# A nanobody against an ArsR/SmtB family transcription factor

Target, an ArsR/SmtB family transcription factor from Pirellulaceae: MSATTQAKIAKQIASQADVFSALGDPTRLSLLCQLGEGSLYSITQLAEGRPQTRQSIRKHLQILESVRLVTATRRGREQLFQIEPKAIRSAAQSLEAIGRQWEDALGRLKDFVEGSSAK

Starting nanobody (VHH): QVQLQESGGGLVQAGGSLRLSCAASRSGAAIFATNWYRQPPGMQRELVATIFFFGLTVYADSVKGRFTISRDRARNTVYLQMNSLKPEDTGVYYCNAFAIGFGSSRFGDYWGQGTQVTVSS

A model of the two together, with the target as the first chain:
């Protein structure tokens, strides 16, 4: 991987730091998966069957909205939420790039260690 | 909880097509990704295709251009359209969901029972 490509990946990762922080919670990731089922959901609907309170679910959704992983639309007195797939795809692409970089580094380390041990 | 039921397997001549279905039933759980795996005779189970909750699809190199994974959200069903089938595609096809229960802190795997696909020359 070239030095220019590594710098580009590093900038992409840095610009996504808040997104990765938002994704690093099981409840928030669970909410995103539920929203990915393609419907508009109210907080009441998202809270159904969960141990968290409606207030807690609202705070999680605000975090997701702050990094544009979800959007909210007002319909009458209700606020409805939906997933923003572009932001999730962008984050996934950044993680894939990191994964390849780490696999390359781990592969070189493995070859060094195994080569030294074998001879 | 997530329960998966595969269908659509069978015997087909090389060059033919089949469509596999994976119907999901779930209560208090959310699915991160749905996968199709296959186990050829005498071989290890291998990943064939994935569809993520945000719509991205990924395919094994051996099936790219021939297989298409898709989702019908209204029916909670994921499909694998298999075209230009080869004898090498013979095997048991398994549906898998990587999912989390609403009261859980960890994702886990849920498996269907499998459906046989046999491609004759």
């Amino acid at each position: 991987m070239s030095a220019t490509t590594q710098a580009k990946i590093a900038k992409q990762i840095a610009s996504q730091a808040d997104v990765f922080s938002a994704l690093g919670d099981p409840t928030r990731l669970s909410l995103l998966c539920q929203l990915g089922e393609g419907s508009l959901y109210s907080i009441t609907q998202l809270a159904e069957g969960r141990p968290q309170t409606r207030q807690s679910i609202r705070k999680h959704l605000q975090i997701l909205e702050s990094v544009r992983l979800v959007t909210a639309t007002r319909r009458g007195r209700e606020q409805l939420f939906q997933i923003e797939p572009k932001a999730i795809r962008s984050a996934a692409q950044s993680l894939e790039a990191i994964g390849r970089q780490w696999e390359d580094a781990l592969g070189r380390l493995k070859d060094f260690v195994e080569g030294s041990s074998a001879k | 909880q997530v329960q998966l039921q595969e269908s659509g397997g069978g015997l087909v001549q090389a060059g033919g097509s089949l469509r596999l279905s994976c119907a999901a039933s779930r209560s208090g759980a959310a699915i991160f990704a749905t996968n199709w795996y296959r186990q050829p005779p005498g071989m290890q189970r291998e990943l064939v295709a994935t569809i993520f909750f945000f719509g991205l699809t990924v395919y094994a190199d051996s099936v790219k251009g021939r297989f298409t994974i898709s989702r019908d959200r209204a029916r909670n069903t994921v499909y694998l359209q298999m075209n230009s089938l080869k004898p090498e595609d013979t095997g048991v096809y398994y549906c898998n969901a990587f999912a989390i229960g609403f009261g859980s802190s960890r994702f886990g795997d849920y498996w269907g029972q499998g459906t046989q696909v046999t491609v004759s020359s």

The site combines a mostly nonpolar patch of the target (L29, L32, C33, I83 and I88) with a polar border that includes S30, Q34, E37, R50 and R89. From the nanobody's CDR1, R26 forms a salt bridge with target E37, while A30 and F32 rest against target C33. CDR2 presents F53 and F54 to the region around target I88. CDR3 supplies I100, F102 and F107, and framework residue R73 hydrogen-bonds to the backbone of target G36.

Numbering runs sequentially along each chain and follows no antibody scheme. All structures and binding effects here are computed rather than measured, and they may be mistaken. Each design is made from and compared with the parent sequence, meaning the best one so far.

## The CDR loops along the target's helices

The first design combines F54H in CDR2 with F107L in CDR3 and is predicted to destabilize the complex greatly. In the parent sequence, F54 lies against target I88 and R89, and F107 against target L29 and C33. The variant has no reliable modelled placement. Histidine is more polar than phenylalanine and leucine is smaller, so either change could weaken the nonpolar contact.

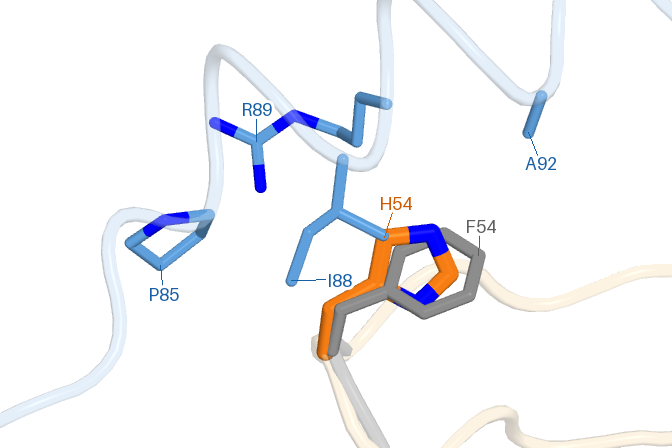
F54H, overlaid on the parent's pose near target P85, I88, R89 and A92, with the old side chain gray, the new one orange and target residues blue. Here and below, any dashes link polar atoms that lie close in one sampled model; the discussion ignores those that don't recur across predictions.

A30H/F53M, in CDR1 and CDR2, underperforms severely in silico. The methyl group of A30 normally meets target C33 and Q34, while the F53 ring sits among target L32, C33, I83 and I88. The new contacts cannot be assigned with confidence. Histidine may crowd the first position, or methionine may fill the second poorly, and the pair does not separate these possibilities.

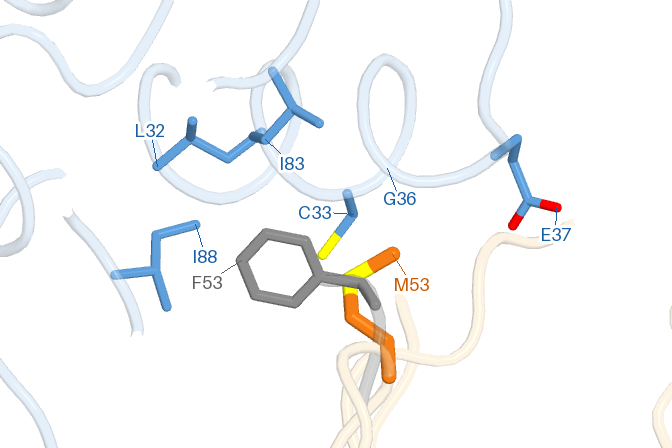
F53M with target L32, C33, I83 and I88.

F102V, in CDR3, is expected to hurt binding. The phenylalanine spans target Q34, G49 and R50, whereas valine keeps only R50, to which it adds a backbone hydrogen bond. The nanobody also shifts. Its I100 reaches target C33 and its S105 reaches target P26, but R73 loses its packing against target E37 and F107 leaves target C33. The gains apparently do not repay the loss of a broad ring.

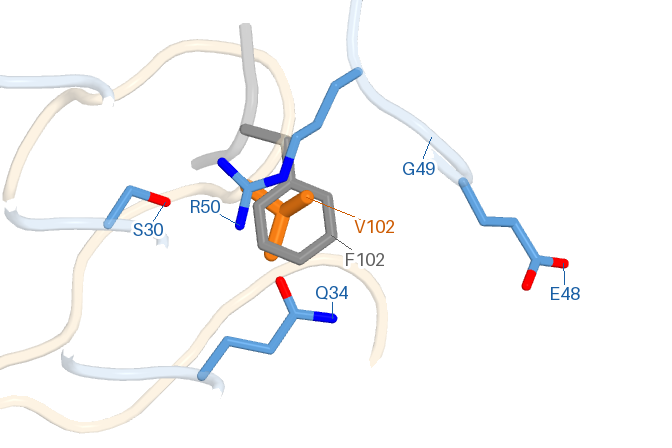
F102V beside target Q34, G49 and R50.

With F102Q at the same position, the predicted destabilization is large. The ring's fit against target Q34, G49 and R50 gives way to no dependable arrangement. Glutamine might seem suited to such polar neighbors, but their side chains also contain methylene groups, and a nonpolar partner probably covers these better.

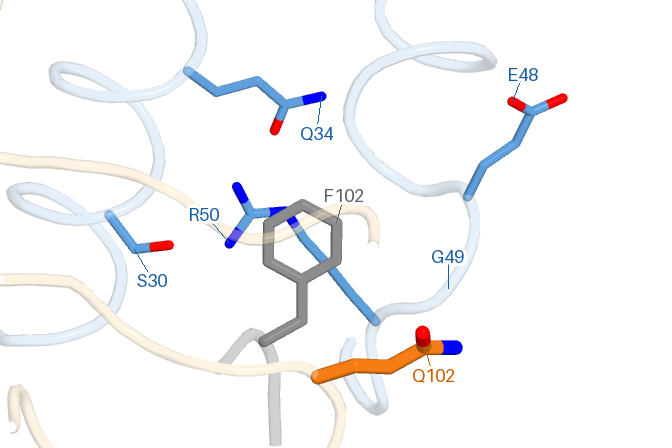
F102Q, overlaid on the parent's pose near target Q34, G49 and R50.

## CDR2 and the region around target I88

F53L/L56G falls far short of the parent sequence in silico. F53 contacts target L32, C33, I83 and I88, while L56 has no lasting contact with the target, and the variant's position is uncertain. Leucine offers less surface than phenylalanine and glycine could loosen the loop, so this design alone cannot assign the loss.

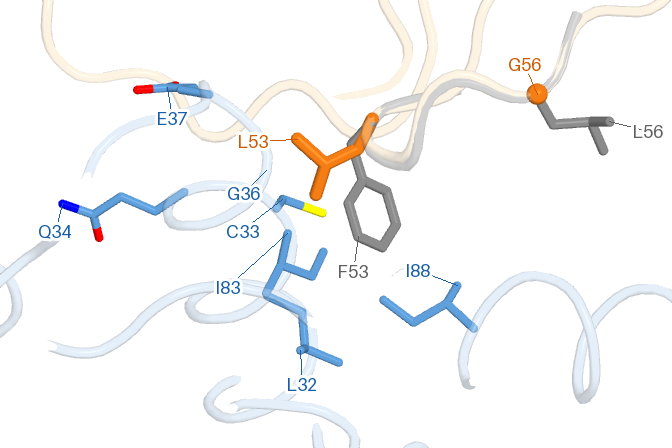
F53L/L56G, overlaid on the parent's pose near target L32, C33, I83 and I88.

The next design, F54A/S105T, is expected to hurt badly. Alanine removes the ring that covers target I88 and R89, whereas S105, in CDR3, only grazes target P26. No convincing bound structure emerges. The missing ring is the likelier cause, although the threonine is not tested separately.

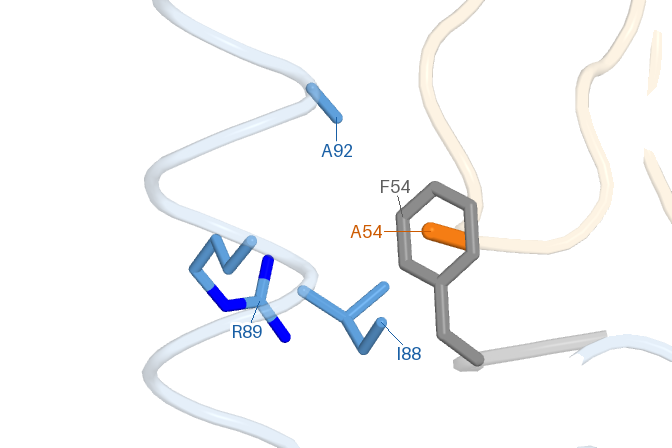
F54A facing target I88, R89 and A92.

F53L on its own is predicted to destabilize the complex sharply. The contacts with target L32, C33, I83 and I88 again give way to an undefined binding mode. This change is therefore enough for a large loss without L56G. Since leucine is also hydrophobic, the pocket seems to select for size and shape as well.

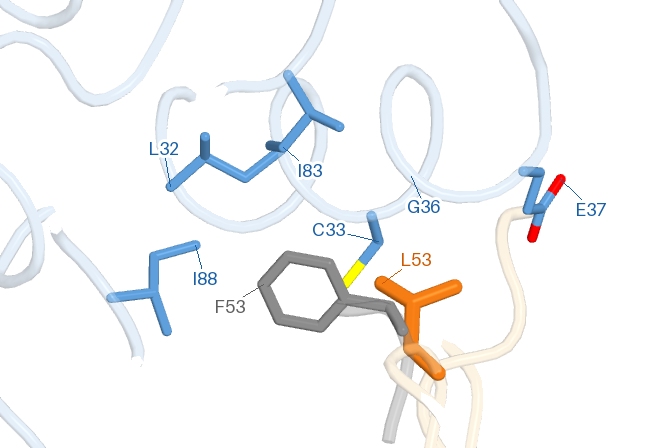
F53L among target L32, C33, I83 and I88.

## CDR1 beside target C33 and E37

F32W underperforms by a wide margin in silico. F32 touches target C33, and the larger tryptophan reaches both L29 and C33. However, the nanobody moves and its F107 loses contact with target C33. The indole may be too bulky for a surface shared with CDR3, so that a local gain disturbs the overall fit.

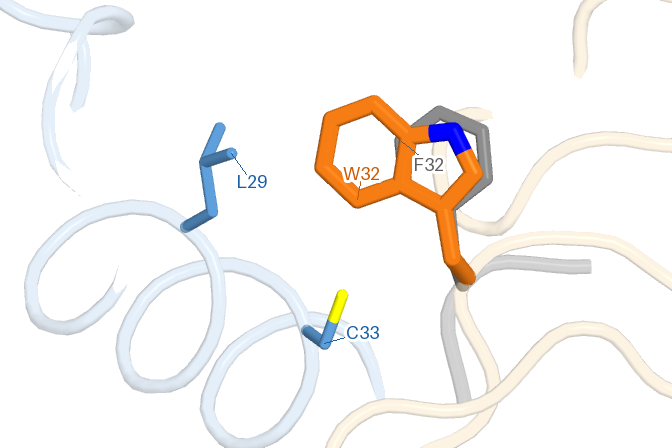
F32W next to target L29 and C33.

I31T/G55A, in CDR1 and CDR2, is predicted to stabilize the complex. I31 only brushes target C33, whereas T31 makes a backbone hydrogen bond to target E37. Neither glycine nor alanine at binder position 55 holds a steady contact. Threonine may suit the polar border, and alanine may restrain the loop carrying F53 and F54, but neither can be credited alone. Both changes are carried forward in the new parent sequence.

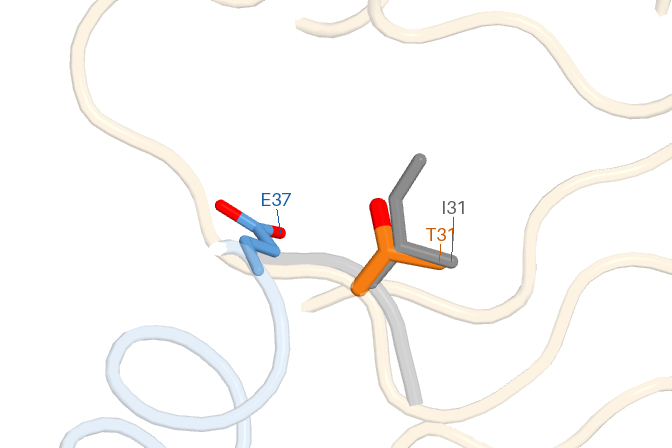
I31T beside target E37.

## CDR3 between target L29 and the R50 loop

F107A is expected to hurt binding. The ring lies on target L29 and C33, and alanine keeps no persistent contact. Binder I100 picks up target L29, while binder F102 loses target G49. Removing the ring thus appears to affect other parts of CDR3 as well.

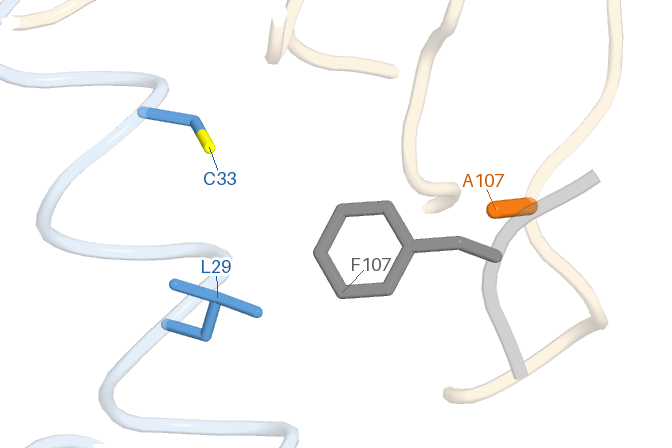
F107A with target L29 and C33.

F107M also underperforms the parent sequence in silico. Although methionine is long and nonpolar, it does not hold on to target L29 or C33, and binder F102 again leaves target G49. Together with the alanine result, this suggests that a rigid ring serves this position better than a short or flexible side chain.

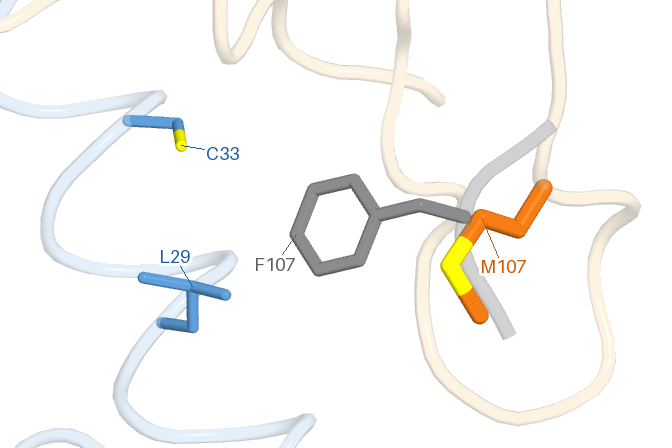
F107M with target L29 and C33.

G103R outperforms the parent sequence in silico. Glycine lies at the very edge of contact with target P51, and arginine skims target G49, R50 and P51. Meanwhile, binder F107 loses target C33. These contacts do not explain the gain, though replacing glycine may reduce the loop's flexibility. The parent sequence now carries I31T/G55A/G103R.

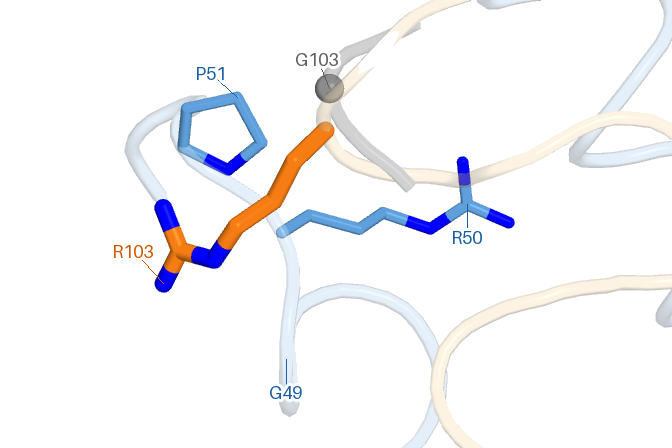
G103R alongside target G49, R50 and P51.

On this background, F102Q is again predicted to destabilize the complex strongly. The parent's F102 rests on target Q34 and R50, and the glutamine variant cannot be placed reliably. The same result in both backgrounds supports a need for nonpolar surface here.

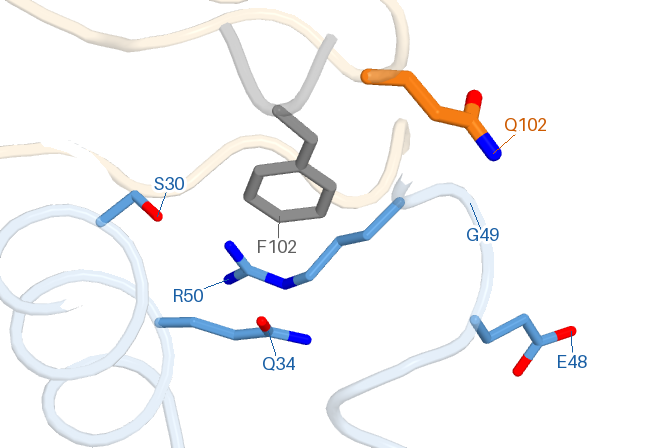
F102Q, overlaid on the parent's pose near target S30, Q34 and R50.

## The surface from target R89 to Q34

F54K is expected to hurt severely. In the current parent sequence, F54 covers target I88, R89 and A92, while the lysine variant has no trustworthy modelled orientation. Lysine removes the ring and would bring a positive charge near target R89. Reduced nonpolar packing is an explanation that also fits the designs containing F54H and F54A.

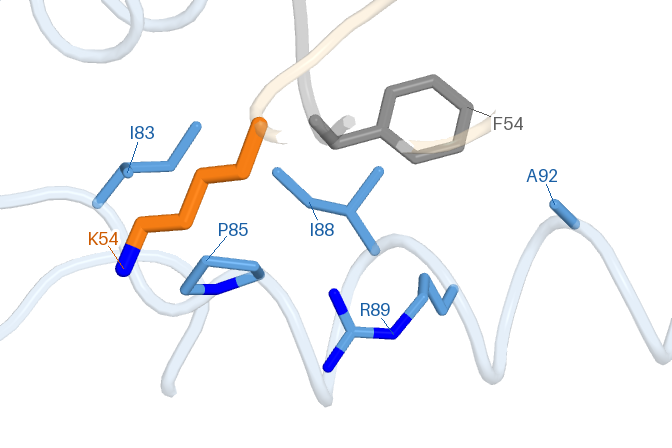
F54K, overlaid on the parent's pose near target I88, R89 and A92.

F53M, now as a single change, underperforms heavily in silico. Methionine retains target L32, C33 and I83 but misses I88. In addition, binder F32 loses target L29, and binder F54 loses target R89 and A92. The F53 ring therefore seems both to fill its own pocket and to hold neighboring rings against the target.

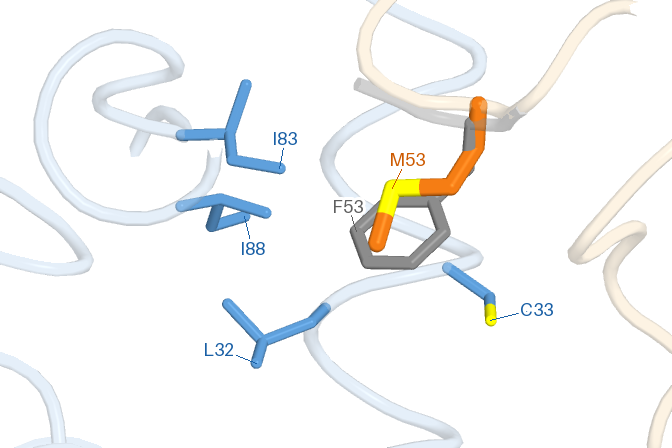
F53M among target L32, C33, I83 and I88.

For F53Y, the prediction is a large destabilization. Tyrosine adds only a hydroxyl to the ring that meets target L32, C33, I83 and I88, yet no well-defined complex results. The pocket plausibly lacks room or a hydrogen-bond partner for that group. With leucine and methionine also disfavored, neither aromaticity nor hydrophobicity alone appears sufficient.

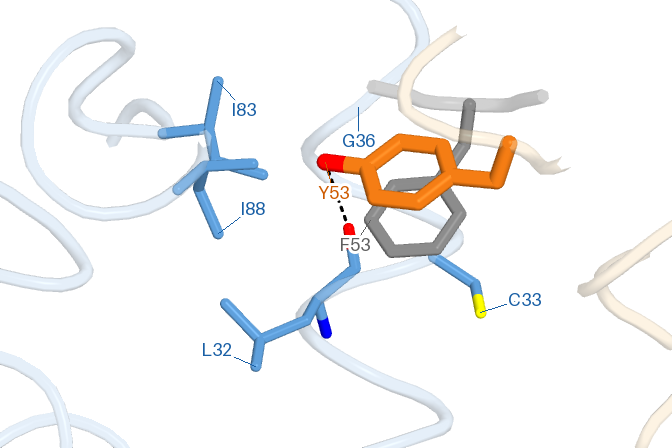
F53Y with target L32, C33, G36, I83 and I88.

A30R, in CDR1, is expected to hurt greatly. Alanine fits against target C33 and Q34, and the arginine variant's contacts remain unresolved. Limited space is a reasonable inference, consistent with the earlier design containing A30H.

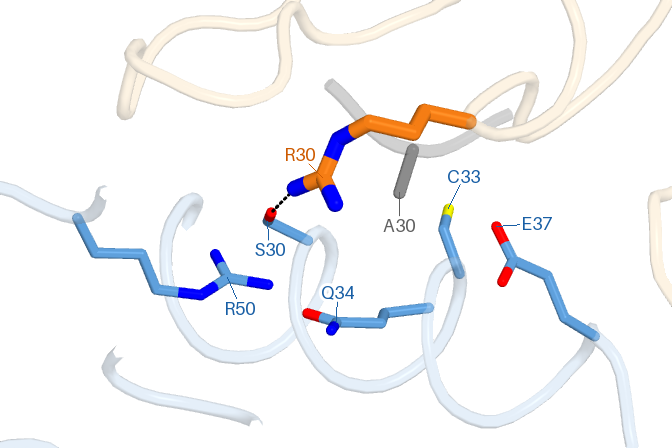
A30R near target S30, C33, Q34, E37 and R50.

## The interface as a whole

The best design carries I31T/G55A/G103R. It outperforms the starting nanobody in silico, and its interface is predicted with moderate confidence.

Final nanobody: QVQLQESGGGLVQAGGSLRLSCAASRSGAATFATNWYRQPPGMQRELVATIFFFALTVYADSVKGRFTISRDRARNTVYLQMNSLKPEDTGVYYCNAFAIGFRSSRFGDYWGQGTQVTVSS

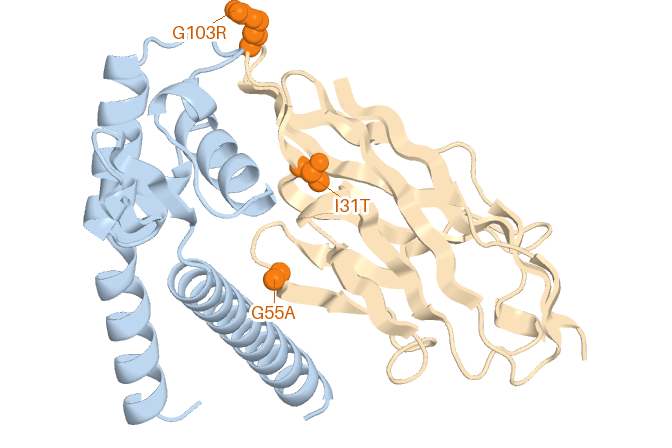
The whole final complex, with the target pale blue, the nanobody pale orange and the side chains of I31T/G55A/G103R as orange spheres.

The predictions favor a binder that covers this site with phenylalanines. F53 fills the pocket formed by target L32, C33, I83 and I88, and F54 covers target I88, R89 and A92. F102 lies along target Q34 and R50, while F32 and F107 share the surface around target L29. They also favor a small side chain at binder position 30.

At the border, the favored design keeps R26 and R73 near target E37 and I100 against target P26 and S30, although none of these is varied. Its predicted gains come from positions with little initial contact: T31 together with A55, and R103.

The changes to avoid, by these predictions, are shrinking the contact rings, exchanging them for flexible, polar or charged side chains, adding a hydroxyl at binder position 53, and adding bulk at binder positions 30 or 32.